Designing a minibinder against a bacterial polyketide cyclase/dehydrase and lipid transport protein

A lone lysine stood out at the binding site, a charged residue in a patch otherwise made of leucine, isoleucine, phenylalanine and proline. That patch belonged to our target, a bacterial protein of the polyketide cyclase/dehydrase and lipid transport family, and facing it was a minibinder of 91 residues. All the structures and binding effects that follow were computed, and none was measured.

The target sequence: MLITKHSIRIKVKPEAIWKLWEKIDEWPKWDHGIETSQLDGRFEAGSQGWLKPKGAPKVSFVIIEAVPFKKFHDRSFLPLTKLDFIHTIEQEGEYSVVTHQVEMTGLLTFIFSKIIGTGIKKDMPTAMEKLIQQAELTR

The starting binder: MSEYEEPLEELAREHGIEPVDEAEGEELAEFRRRYPDALYFEAPGFKVAVAVEDGEIDAAVDFDGEPTEDDIDRIIAFFEAVVREVARRAQ

Here is the predicted structure of the unmutated complex.
Amino acid sequence: MLITKHSIRIKVKPEAIWKLWEKIDEWPKWDHGIETSQLDGRFEAGSQGWLKPKGAPKVSFVIIEAVPFKKFHDRSFLPLTKLDFIHTIEQEGEYSVVTHQVEMTGLLTFIFSKIIGTGIKKDMPTAMEKLIQQAELTR
Amino acid sequence: MSEYEEPLEELAREHGIEPVDEAEGEELAEFRRRYPDALYFEAPGFKVAVAVEDGEIDAAVDFDGEPTEDDIDRIIAFFEAVVREVARRAQ
Repeated sequence: MLITKHSIRIKVKPEAIWKLWEKIDEWPKWDHGIETSQLDGRFEAGSQGWLKPKGAPKVSFVIIEAVPFKKFHDRSFLPLTKLDFIHTIEQEGEYSVVTHQVEMTGLLTFIFSKIIGTGIKKDMPTAMEKLIQQAELTR
Repeated sequence: MSEYEEPLEELAREHGIEPVDEAEGEELAEFRRRYPDALYFEAPGFKVAVAVEDGEIDAAVDFDGEPTEDDIDRIIAFFEAVVREVARRAQ
């Protein structure tokens, strides 16, 4: 099930966005729904981590794919349900098109799409705007 | 009768969810068309449909308003038990 797909076009190089994605312990700086976040190991496929959302228990995740400056895919685990976050950067001249896509699969998708998915869809534009603002400050 | 009907009905009752012959709801109407032999369950505030075909589980829910935290926990626990029971019988 597709929960949301949101794109922003911005005049920064892909490297500026990538630096923010790979620093998982710094995500709370631009994603204010996260209290803390941590990756065990390198920013690469197979590495595991966790994050603590505000007002919710820790959620475990694994990096499924990380293609430097192009794509980052992580998967979080809920009861009988998977939540996939797919982040891409496509370069168009001096501009980068940044896309965040969220997909939910598994037996309990019919529940979690309503109680969690709605909030993710609502908050995605704001979270991406803050990411972009941070990328512009750290060129 | 399905080999899963009595086992799943027992699991539902253990979680405070009652077996029923059929349940109404927009989500459940489409589920019923897809799975003519689906099993139906209800509790205060929600209705659930479950289908098991060739060891594969599918489900739908219809909430009567906003679900409580207890409703969500009960549904999760019920489906975790269903998954274990279906897996056990598929071996």

In the starting model, the binder's third strand laid Ile57 against the target's Leu107, and Ala59 and Val61 against its Phe110. The binder's Phe63, in a loop, met that lysine, Lys114. Along the binder's third helix, Ile72, Ile75, Ile76, Phe79, Glu80 and Val83 covered the target's Pro79, Leu80 and the nonpolar residues between Leu107 and Ile115. Each trial edited the best design so far, the incumbent, and was judged against it.

1. The first edit was I75T, and computed binding went down sharply. Ile75, on the binder's third helix, had rested against the target's Ile111; with threonine there, the binder could not be placed reliably. Threonine kept the branched shape but was smaller and carried a hydroxyl, probably a poor match for so oily a partner.

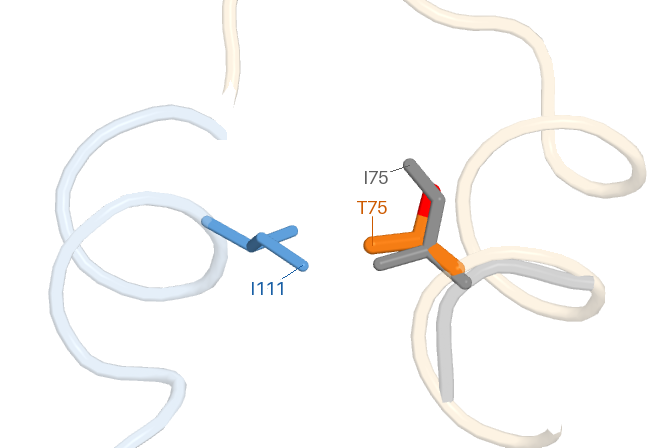
I75T beside the target's Ile111, with the variant laid onto the earlier pose, the old side chain gray, the new one orange and the target blue. The close-ups each come from a single predicted structure, whose polar contacts are dashed; the description keeps to bonds found in a majority of the models.

2. A49V, D58M, A59F and I76A came together, and the variant ranked far worse. Ala49, on the binder's second strand, had made no lasting contact, and on the third strand Asp58 had grazed the target's Leu107 while Ala59 met Phe110. The binder's Ile76 had spanned the target's Pro79, Leu108 and Phe112. No dependable arrangement emerged afterwards. Crowding at 59 and a hollow at 76 were both plausible causes, but could not be separated.

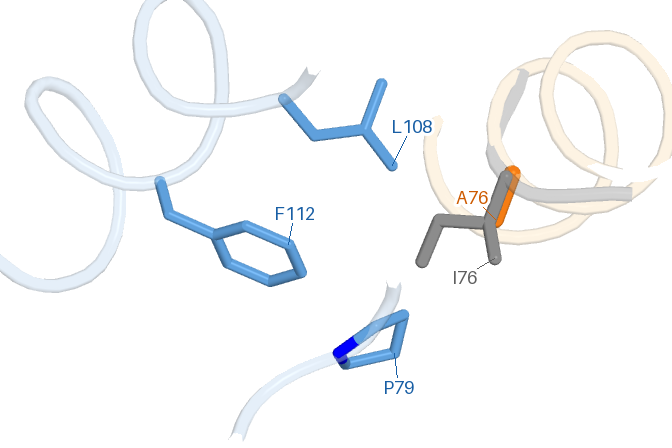
I76A, superimposed on the earlier pose, with the target's Pro79, Leu108 and Phe112.

3. With P67W, the modelled interface improved. Proline in this binder loop had only brushed the target's Ile115, whereas tryptophan lay against both Ile115 and Lys114. Its broad ring presumably covered surface that proline could not reach, and even lysine offered a hydrocarbon stalk to lean on. The edit was carried forward.

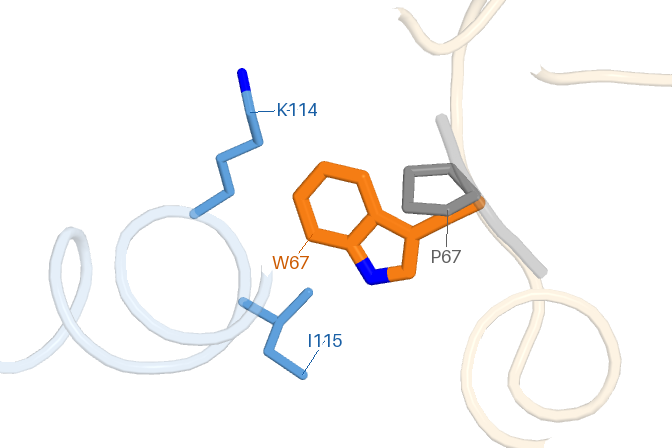
P67W with the target's Lys114 and Ile115.

4. The pair A59T and I72Y was predicted to be very harmful. On the binder's strand, threonine kept only a trace of alanine's contact with the target's Phe110. On the helix, Ile72 had met the target's Ile111 and Ile115, while tyrosine met Phe112 and Ile115. The binder shifted: its Phe79 gained the target's Ile111, but its Val61, Phe63 and Ile76 lost Phe110, Ile111 and Leu108, respectively. Either larger side chain might have pushed it out of position.

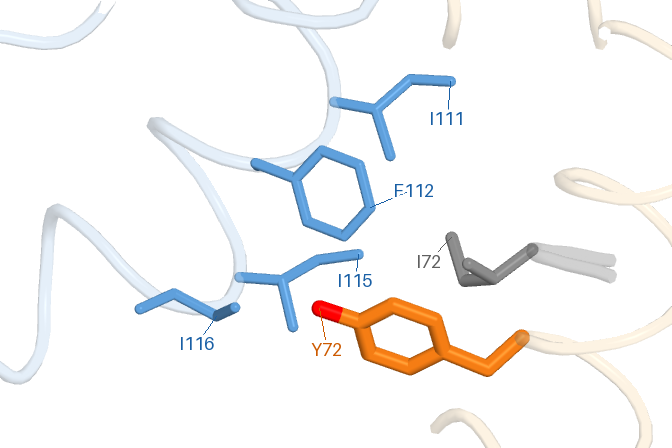
I72Y among the target's Ile111, Phe112, Ile115 and Ile116.

5. Next came E27A with A59Y, and computed binding went down steeply. The binder's loop residue Glu27 had formed a salt bridge with the target's Lys114, and its Ala59 had sat against Phe110. The variant found no trustworthy placement. Losing the charge pair may have mattered, as may forcing a large ring into the space of a methyl group.

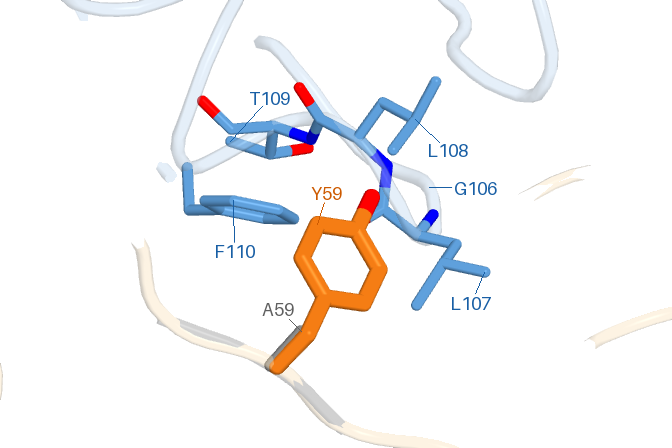
A59Y, overlaid on the earlier pose, with the target's stretch from Gly106 to Phe110.

6. The combination V52I, A60D, D64P and A87K ranked better. Binder positions 52 on the second strand, 64 in a loop and 87 on the third helix had no persistent target contact before or after. On the third strand, Ala60 had skimmed the target's Phe110, and aspartate also came just within reach of Lys114. That lysine gained a backbone hydrogen bond from the binder's Val61 and lost its salt bridge to Glu27. An acid near the lysine made chemical sense, but no edit could be credited alone. All four entered the incumbent.

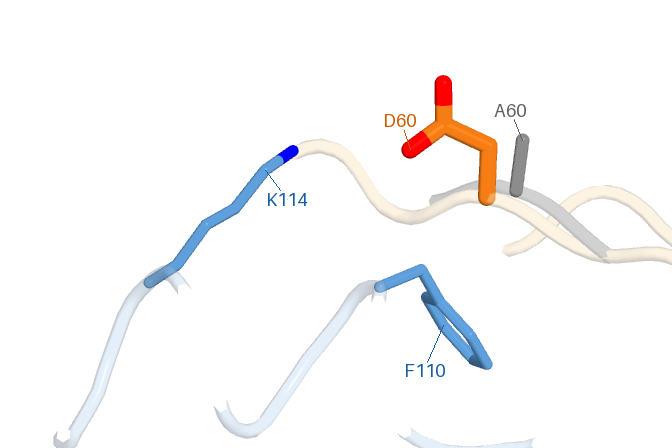
A60D with the target's Phe110 and Lys114.

7. I75A was predicted to destabilize the complex greatly. It removed most of the helix side chain that had met the target's Ile111, and the binder's placement became uncertain. Since alanine added no polar group, this result and the threonine one together suggested that the position needed nonpolar bulk.

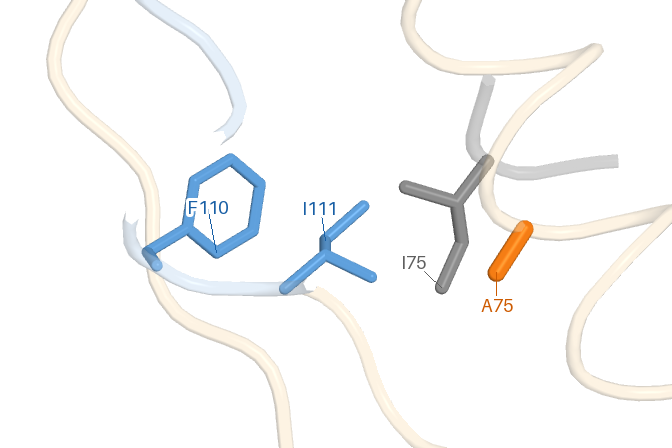
I75A near the target's Phe110 and Ile111.

8. After F63H, computed binding stayed about the same. The binder's loop phenylalanine had by now been leaning on the target's Ile111, and histidine held no regular contact. Ile111 also lost the binder's Ile72 but gained its Trp67, which perhaps compensated. The incumbent kept Phe63.

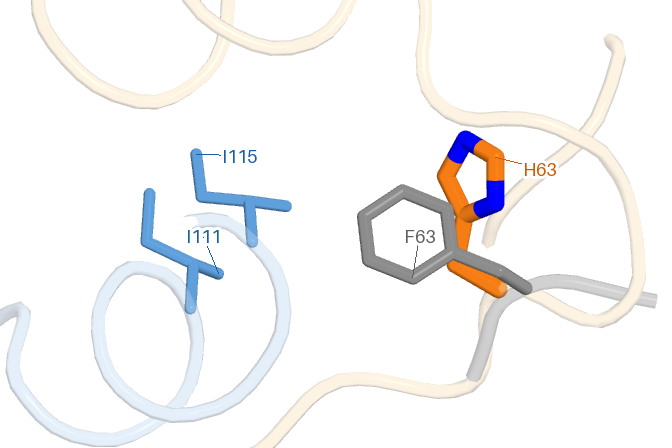
F63H with the target's Ile111 and Ile115.

9. With I72L, the modelled interface deteriorated. Isoleucine on the binder's helix had touched the target's Ile111 and Ile115; leucine kept both and added Phe112. The contacts therefore did not explain the loss, and reaching another residue was no guarantee of a better fit.

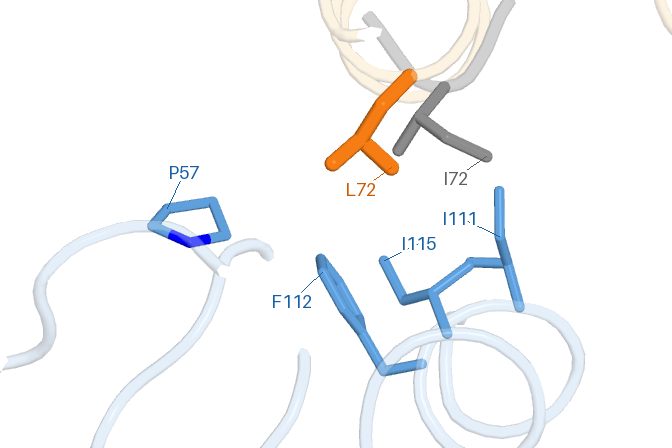
I72L among the target's Pro57, Ile111, Phe112 and Ile115.

10. Together, I57L, A59D, W67H and I76V ranked worse. On the binder's strand, Leu57 still met the target's Leu107, but Asp59 traded alanine's firm contact with Phe110 for glancing ones across the nonpolar patch. The binder's His67 scarcely reached Ile115, and its Val76 kept Pro79 while giving up Leu108 and Phe112. Neighbouring contacts were reshuffled too, with the binder's Val61 leaving Phe110. Smaller side chains and a charge facing hydrocarbon were likely costs, though their shares were unknown.

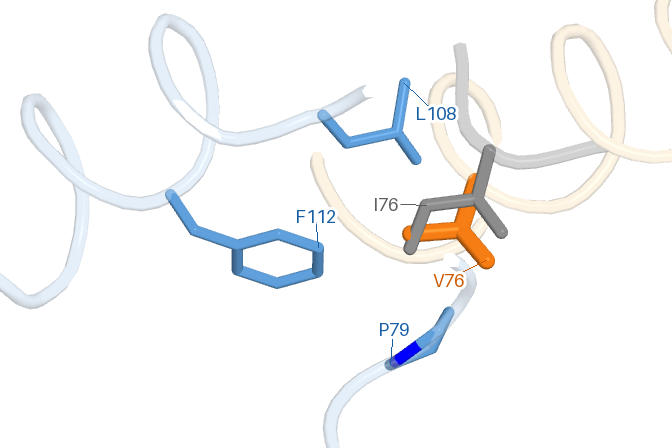
I76V with the target's Pro79, Leu108 and Phe112.

11. I57T and I76H sent computed binding far down. The two binder isoleucines had covered the target's Leu107 from the strand and its Pro79, Leu108 and Phe112 from the helix. With both replaced, the model gave no convincing complex. Each edit brought a polar group to nonpolar surface, so either could have been responsible.

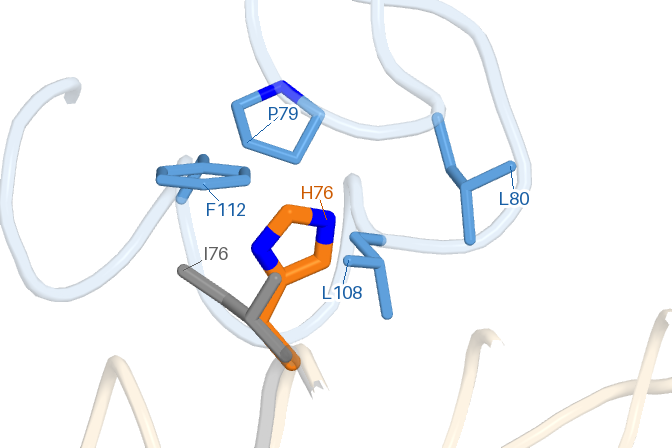
I76H, laid onto the earlier pose, with the target's Pro79, Leu80, Leu108 and Phe112.

12. The single edit F79V was predicted to be strongly harmful. From the binder's helix, phenylalanine had reached the target's Leu107, Leu108 and Phe110. Valine held the leucines but lost Phe110, and the binder's Val83 came away from the target's Leu80. Valine was nonpolar, but apparently too short, and its branching was also less suited to a helix.

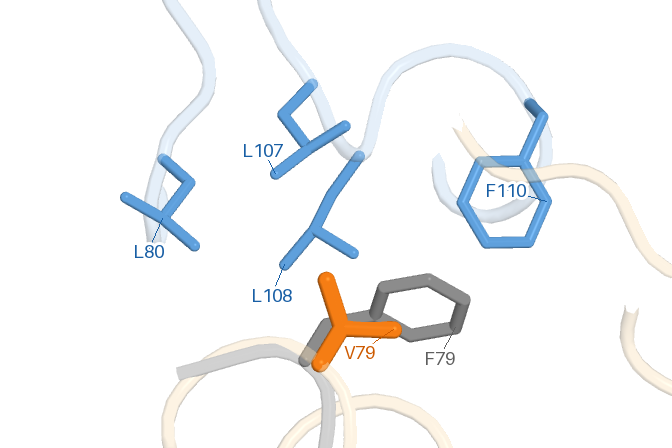
F79V with the target's Leu80, Leu107, Leu108 and Phe110.

13. With I57Y, the design ranked much worse. The binder's strand isoleucine had nestled against the target's Leu107, and the tyrosine variant could not be positioned with any certainty. A long, rigid ring ending in a hydroxyl may not have fitted there, although no new contacts were available to confirm it.

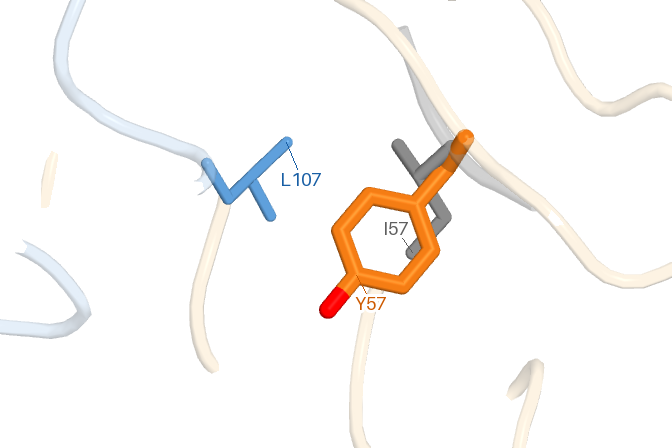
I57Y, superimposed on the earlier pose, beside the target's Leu107.

14. D58E arrived with I75L, and computed binding went up. Neither acid at binder strand position 58 held a steady target contact, while leucine on the helix met the target's Ile111, as isoleucine had. The binder's Phe63 moved from Ile111 to Ile115, its Ile72 left Ile111, and its Glu80 left Leu80. These contacts did not clearly explain the gain. Leucine preserved nonpolar bulk and might have suited the helix better, but its effect was not isolated. Both edits were kept.

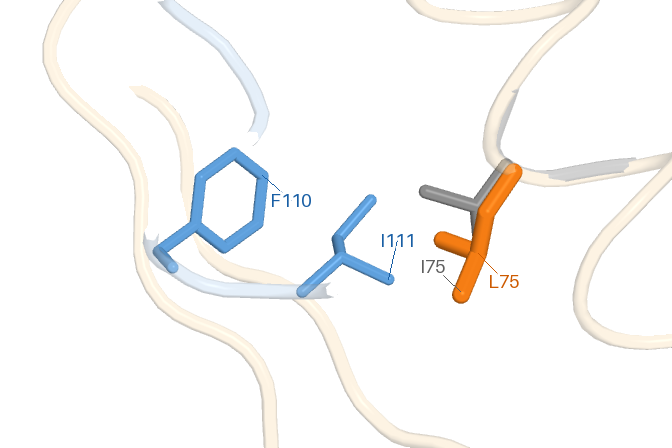
I75L near the target's Phe110 and Ile111.

15. Under F63R, the modelled interface deteriorated severely. The binder's loop phenylalanine had lain against the target's Ile115, and arginine found no stable partner. The binder's Val61 lost Ile111, although its helix regained contacts with Leu107 and Leu80. Histidine had been tolerated in an earlier incumbent without a contact, so lost packing seemed an incomplete explanation. Arginine's positive charge may have been unwelcome near the target's Lys114.

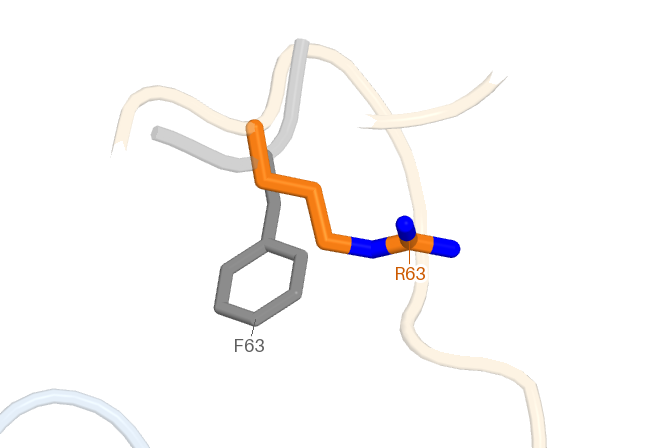
F63R, with the old binder laid onto the new pose and no target residue near enough to draw.

16. F79M was predicted to be harmless, ranking about level with the incumbent. Methionine on the binder's helix met the target's Leu108 and Phe110, just as phenylalanine had. The binder's Val48 gained Phe110 and its Val83 gained Leu107, while its Ile57 lost Leu107 and its Ile76 lost Leu108. Set beside the valine result, this suggested that reach mattered more than an aromatic ring. The incumbent retained Phe79.

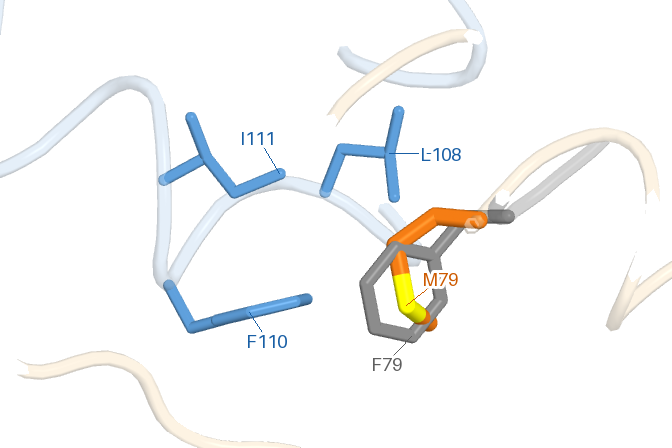
F79M with the target's Leu108, Phe110 and Ile111.

The best design overall came from trial 14 and carried V52I, D58E, A60D, D64P, P67W, I75L and A87K. It ranked far better than the start, and its interface was predicted with confidence.

Its sequence: MSEYEEPLEELAREHGIEPVDEAEGEELAEFRRRYPDALYFEAPGFKVAVAIEDGEIEADVDFPGEWTEDDIDRLIAFFEAVVREVKRRAQ

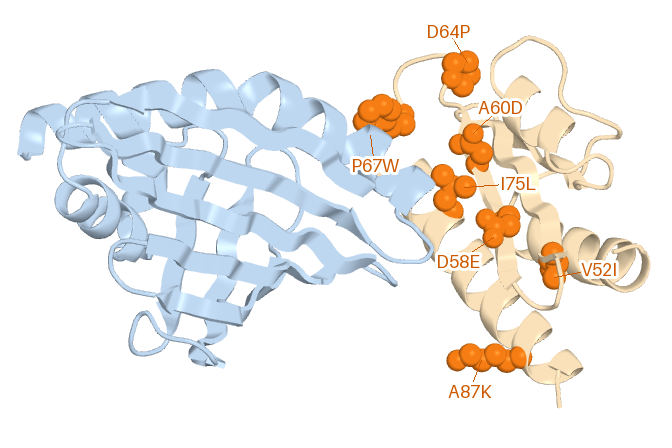
The whole final complex, with the target pale blue, the binder pale orange and the side chains that differ from the start as orange spheres.

So what did this target want? The predictions favored a closely fitted nonpolar face built from the binder's third strand and third helix. On the helix, that meant leucine or isoleucine at 75 against the target's Ile111, and phenylalanine or methionine at 79 to reach Leu108 and Phe110. Isoleucine was preferred to leucine at 72, beside Ile115. The binder's Ile76 bridged Pro79, Leu108 and Phe112, though it was only ever replaced alongside other edits.

On the strand, the favored design set Ile57 against the target's Leu107, and a small Ala59 and Val61 against Phe110; every variant altered at 59 ranked worse, but none isolated that position. In the binder's loop, the predictions favored tryptophan at 67, which joined Phe63 over the target's Ile115. The lone lysine, Lys114, ended with a salt bridge from the binder's Asp60 and a backbone hydrogen bond from Val61.

The predictions argued against small side chains at binder positions 75 and 79, tyrosine at 57 and arginine at 63. With less certainty, they also discouraged bulk or polarity at 59, and anything smaller or more polar than isoleucine at 76.